Mutating a minibinder against the xRRM domain of La-related protein 7 homolog

The target, the xRRM domain of La-related protein 7 homolog from Schizosaccharomyces pombe: DFTKNLLTRIKNLHPLTNKSTIHSLLSYVFSRQTQNIACEPMYIDYRKDETEAIIRWKTPLHAETCINAFRTQERKQNSHDDIRAHRKKGSSRPFLIAELITGEEEKNYWRMLKK

The starting minibinder, 84 residues long: SEEQLELLTLDRVQAIQNGIEKEARKRFEASLEEIARRQGPLTEGQLDEKIYGFFRMMAKLRRRLRAELEPIVRRQLEEEERRQ

Co-folded model of the target and the binder:
């Protein structure tokens, strides 16, 4: 058994970024979107040199809030250490995209953790 | 297994970091309230700069904490397994 809708995938991260920067980027974006500093990710599954990460949130509301933050405002991670993620005019970086992980992929994630 | 030990180590390290970061966040929030009480409400720009600075500092802290905690936690988990 597992709680549904706790997982999001963040796409188009800067290829040289790192887990700690991703963590602060998400926390900063959350705080500015919701005016609530307490909504932070519980775990970030990120492998070096990848441009995607899987984020485990504390509640489904936190996961949805993350998705809404990236849906409602266009954001780019403009450098490896950028945590503000504002749209920069002239940047060739793709927009950051957040999406909920559901279905079989969600089940597989939790199955892997329980092994 | 070595893979399980690594996953458990990282999970526990992140849990410890979350606790430390929660306390730091609480103190940061209290400092913002104190500033507002003494000087009046922060402008949106002032608030943004303080929040940005806080999370920039947290990224640096998080990396330092991982470097220190990971070997300690791994050793603790190895010790726990040996006792079984």
């Amino acid at each position: 058994d597992f709680t549904k809708n706790l997982l999001t995938r963040i796409k188009n991260l800067h290829p040289l970024t790192n887990k700690s920067t991703i963590h602060s980027l998400l926390s900063y974006v959350f705080s500015r979107q919701t005016q609530n500093i307490a909504c932070e990710p519980m775990y970030i599954d990120y492998r070096k040199d990848e441009t995607e990460a899987i984020i485990r949130w504390k509640t489904p509301l936190h996961a949805e809030t993350c998705i809404n933050a990236f849906r409602t405002q266009e954001r780019k991670q403009n450098s490896h250490d950028d945590i503000r993620a504002h749209r920069k005019k002239g940047s060739s970086r793709p927009f950051l995209i957040a999406e909920l992980i559901t279905g079989e992929e969600e089940k597989n994630y939790w199955r892997m953790l329980k092994k | 297994s070595e893979e399980q030990l690594e996953l458990l180590t990282l999970d526990r390290v992140q849990a410890i970091q979350n606790g430390i970061e929660k306390e730091a966040r609480k103190r940061f929030e209290a400092s913002l309230e104190e500033i507002a009480r003494r000087q009046g409400p922060l402008t949106e720009g002032q608030l943004d700069e303080k929040i940005y600075g806080f999370f920039r500092m947290m990224a640096k802290l998080r990396r330092r904490l991982r470097a220190e905690l990971e070997p300690i936690v791994r050793r603790q988990l190895e010790e726990e397994e040996r006792r079984q």

Two binder helices cover the site. Helix 1 runs along the target strand holding M42, Y43 and I44, and reaches target R56 and K115. Helix 2 lies against the target helix from S20 to R32 and the loop carrying I83 and R84. All structures and binding effects here are computed rather than measured, so they may be mistaken.

1. Does L8R/F55Y affect how the binder holds the target? It seems to: predicted binding improves greatly over the start, and this becomes the working design. On helix 1, L8 has no steady contact, while R8 grazes target K115. On helix 2, Y55 adds a hydroxyl but keeps the contacts of F55, resting on target S27 and Y28 with a backbone hydrogen bond to S24. Elsewhere, binder N18 gains hydrogen bonds to target H23 and the P41 backbone. Neither mutation can be credited alone.

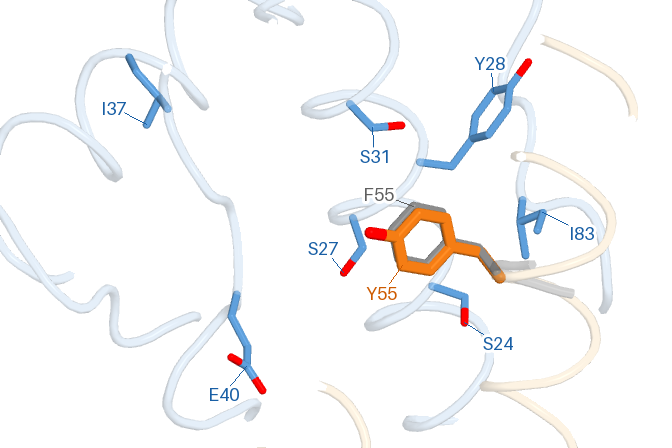
F55Y near target S24, S27 and Y28, with the old side chain gray, the new one orange and target residues blue. Here and below, any dashes link polar atoms that lie close in one sampled model; the text counts only contacts that most of the models share.

2. If Q14N is made, would you expect a stronger or weaker binder? Weaker, by prediction, so Q14 stays. This helix 1 glutamine lies against target Y43 and hydrogen bonds to the I44 backbone. Asparagine loses that bond and only brushes the ring, while binder L10 and D11 also lose their packing there. With the same amide on a chain one carbon shorter, it probably lacks the reach.

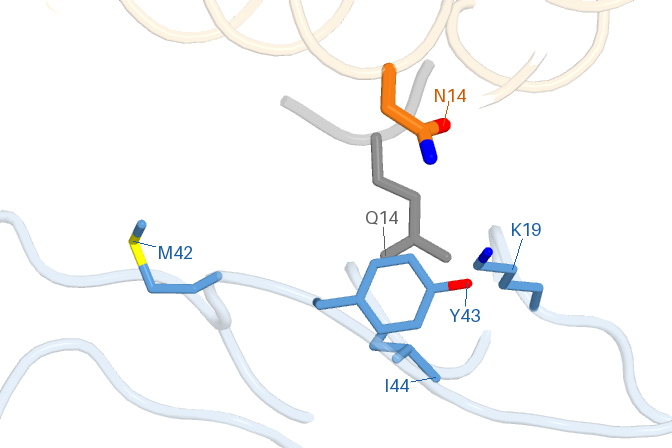
Q14N beside target K19, M42, Y43 and I44.

3. Can you tell whether Q14I/R62Q improves or worsens binding? It worsens predicted binding sharply, and neither mutation is kept. Binder I14 still meets target Y43 but has no polar group for the I44 backbone. On helix 2, R62 packs against and hydrogen bonds to target H23, whereas Q62 merely skims target S20. Either loss could matter.

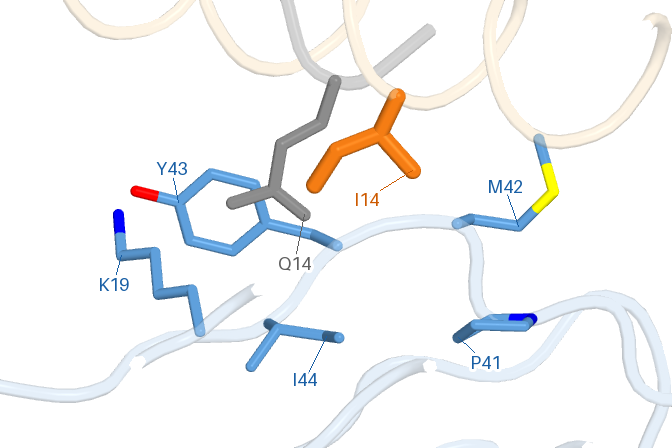
Q14I among target K19, P41, Y43 and I44.

4. What is the verdict on L7I/R8Y/Q14E? Slightly beneficial in the model, and all three helix 1 mutations join the working design. Binder I7 lightly touches target Y43, as L7 does, and now L113 too. Y8 turns a glancing contact with target K115 into a hydrogen bond to its backbone. E14 keeps glutamine's length and contacts, and its charge adds a salt bridge to target K19. The small gain belongs to the set.

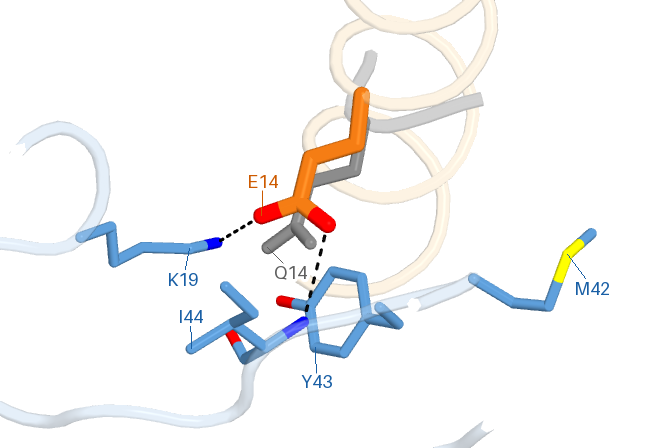
Q14E with target K19, M42, Y43 and I44.

5. Following I7L/R63D, how does the binder compare with the working design? It is predicted to bind worse and is set aside. Binder L7 loses the faint contacts of I7. On helix 2, R63 rests on target S20, while the shorter D63 hydrogen bonds to target N18 and S20. Meanwhile binder D11 loses its hold on target Y43 and R56, and E14 its bond to target I44, which may outweigh the new bonds.

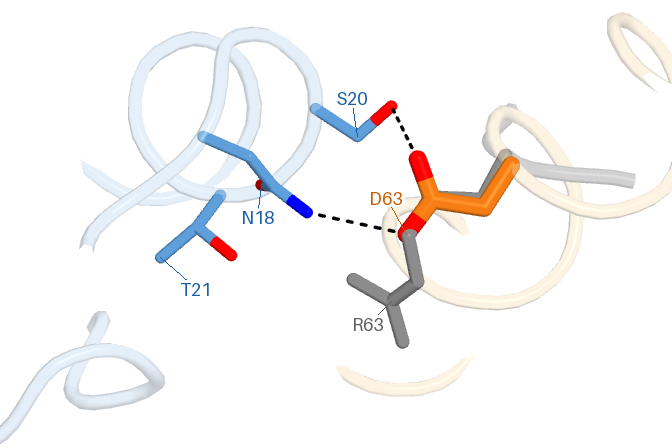
R63D beside target N18, S20 and T21.

6. Does D11Q give tighter, looser or the same binding? About the same, as computed, so D11 remains. On helix 1, this aspartate lies against target Y43 and forms a salt bridge with target R56. Neutral glutamine keeps the packing without the bridge, and binder N18 gains a bond to the target M42 backbone. The bridge appears dispensable.

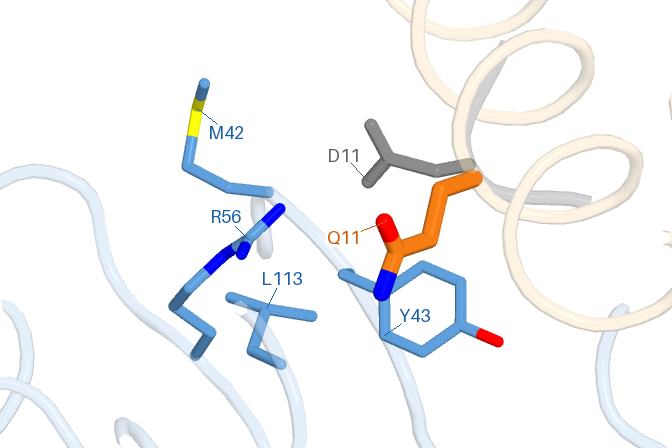
D11Q near target M42, Y43, R56 and L113.

7. Does R63E affect binding to the target? It seems to: modelled binding weakens, and R63 is retained. Glutamate keeps arginine's contacts with target S20 and adds hydrogen bonds to target N18 and S20. However, binder D11 and E14 stop packing against target Y43, and the bridge to target R56 goes. The local contacts do not explain the decline, though an acid here may unsettle helix 1.

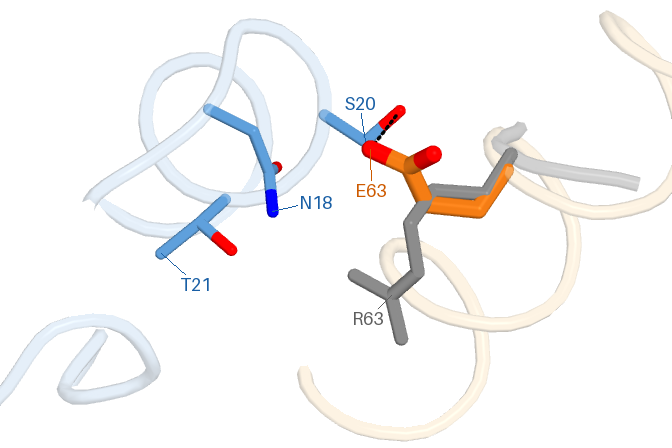
R63E with target N18, S20 and T21.

8. If Q4D/E14Y/D48Y is made, would you call the result a stronger or weaker binder? Much weaker, the prediction says, and it is dropped. The binder cannot be placed reliably, so its new contacts are unknown. In the working design, Q4 only grazes target K115, but E14 engages target K19, Y43 and I44. D48, on helix 2, bridges target R32 and R84 and hydrogen bonds to Y28. Replacing two well-connected acids with bulky rings plausibly does the damage.

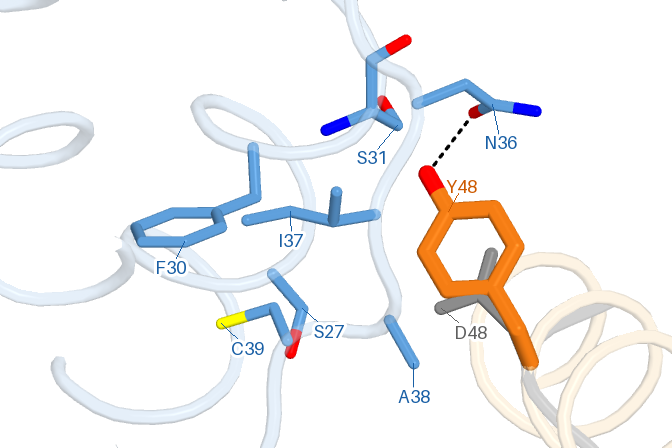
D48Y near target S27, F30, S31 and I37, with the old binder laid onto the new pose.

9. Can you tell whether L10Y/A59N improves or worsens binding? It is expected to worsen it greatly, so the working design stands. Binder L10, on helix 1, leans on target Y43, and A59, on helix 2, sits close enough for its backbone to hydrogen bond to target S24. The mutant has no trustworthy placement to inspect. Larger side chains may crowd these spots, but their effects cannot be separated.

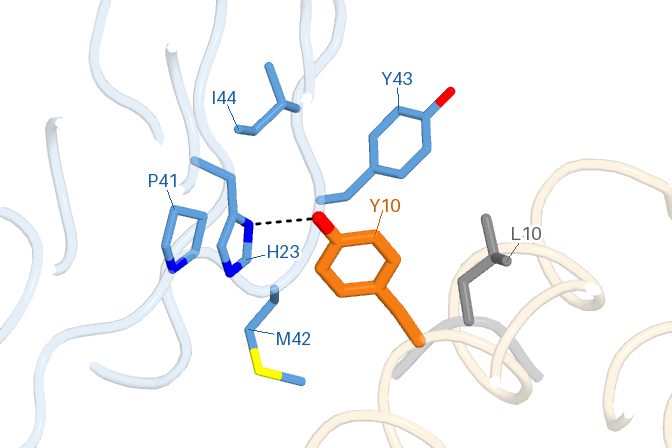
L10Y near target H23, P41, M42 and Y43, with the old binder overlaid on the new pose.

10. Your verdict on D11M? Beneficial, by prediction, and M11 enters the working design. Methionine gives up the salt bridge to target R56 and continues to press against target Y43, while binder Y8 gains a hydrogen bond to the target L113 backbone. Since glutamine also removes the charge yet brings no gain, the likely advantage is a flexible, nonpolar chain against the aromatic ring.

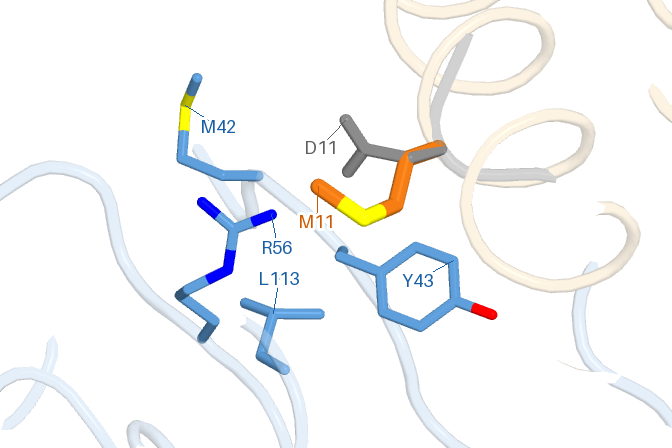
D11M beside target M42, Y43, R56 and L113.

11. After M11E/I51Y/Y52V, how does the binder compare with the working design? Its computed binding is far worse, and none of the mutations is kept. Binder E11 restores the bridge to target R56 but abandons Y43. On helix 2, Y51 adds target S31 to isoleucine's contacts with Y28 and R32, and V52 keeps target I83 and R84 while adding Y28. Binder E3 and E14 lose their bridges to target R47 and K19. Losing methionine's packing may contribute, as may the shifted bulk on helix 2.

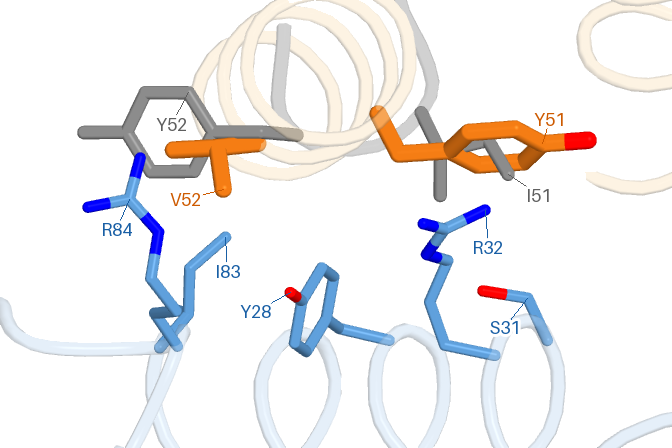
I51Y/Y52V among target Y28, S31, R32, I83 and R84.

12. Is binding tighter, looser or the same with Y8W/Y55L? Much the same in the model, so both tyrosines stay. Binder W8 preserves the hydrogen bond to the target L113 backbone and settles against K115, which binder Q4 releases. L55 reproduces tyrosine's contacts with target S24, S27 and Y28. Position 55 may not need a ring, although opposing effects could be cancelling.

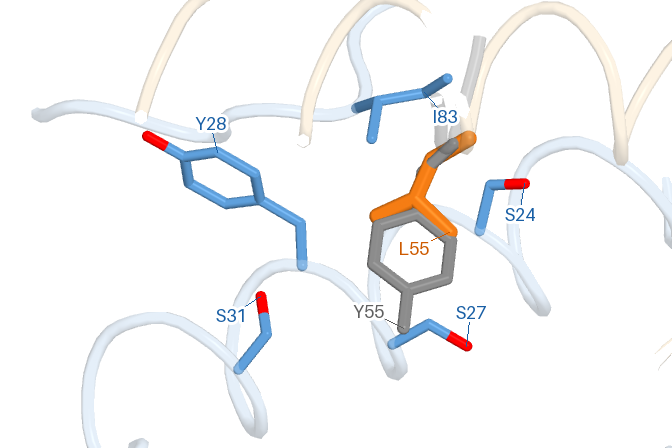
Y55L near target S24, S27, Y28 and S31.

13. Does E14Q/R56K change how well the binder binds? It doesn't appear to: predicted binding is comparable, and the working design is unchanged. Binder Q14 loses the bridge to target K19 but holds Y43 and I44. On helix 2, binder R56 hardly reaches target D81 and I83, whereas K56 lies against I83 and meets D81 with a salt bridge and a hydrogen bond to its backbone. One bridge may replace the other, or both may matter little.

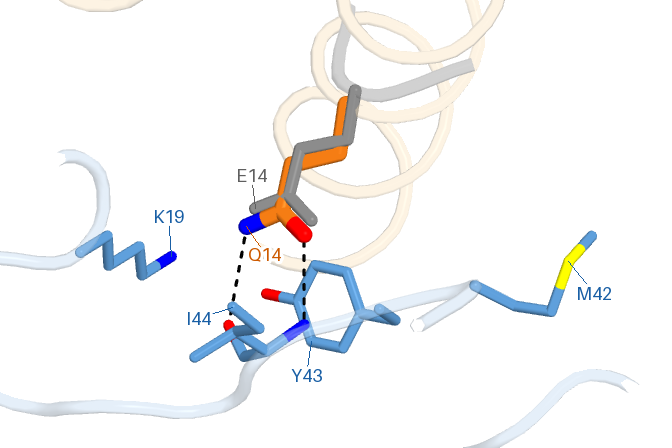
E14Q beside target K19, M42, Y43 and I44.

14. If L10D/E29L/R63D is made, is the result a stronger or weaker binder? Far weaker, as predicted, and it is not carried forward. Binder D10 trades leucine's packing against target Y43 for a salt bridge with K19. On helix 1, L29 reaches target I37, where E29 has no steady partner. D63 again hydrogen bonds to target N18 and S20, while binder E3 and Q4 let go of target R47 and K115. The lost leucine and the acid at 63 are both plausible causes.

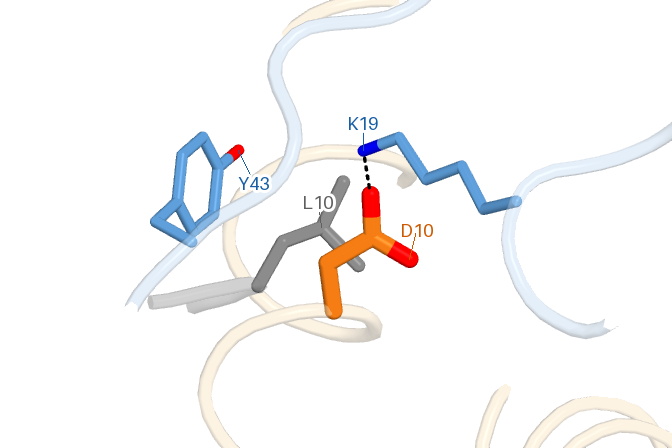
L10D with target K19 and Y43.

The best overall is design 10, which carries L7I/L8Y/D11M/Q14E/F55Y and is predicted to bind far better than the start, with a confidently modelled interface: SEEQLEIYTLMRVEAIQNGIEKEARKRFEASLEEIARRQGPLTEGQLDEKIYGFYRMMAKLRRRLRAELEPIVRRQLEEEERRQ

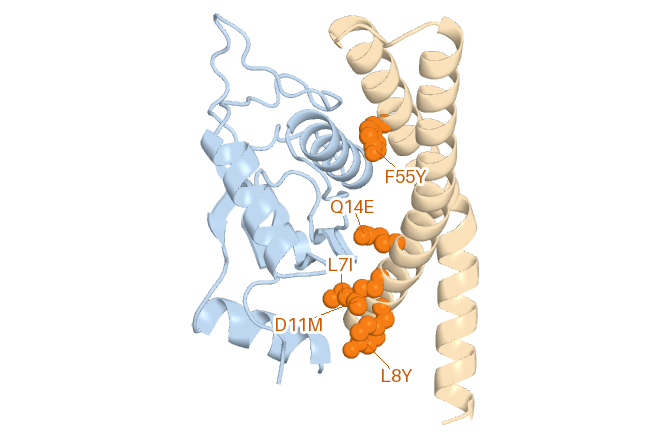
The whole final complex, with the target pale blue, the binder pale orange and side chains that differ from the start as orange spheres.

The predictions favor a helix 1 that surrounds target Y43. Methionine suits binder position 11 better than the salt-bridging aspartate, with nonpolar L10 beside it. Position 14 does best with glutamate or glutamine, both long and polar enough to bond to the target I44 backbone. Tyrosine or tryptophan at position 8 can bond to the target backbone at L113.

On helix 2, the favored designs keep acidic D48 between target R32 and R84, I51 and Y52 against target Y28 and the I83 loop, and tyrosine or leucine at 55. They also keep a small A59, with R62 and R63 facing target H23 and S20. Most of these preferences come from combined mutations and are less certain.

The predictions argue against shortening binder position 14 or putting an acid at 63, and more tentatively against replacing L10, D48, A59 or R62. An added hydrogen bond or salt bridge does not rescue any design here that gives up packing against target Y43.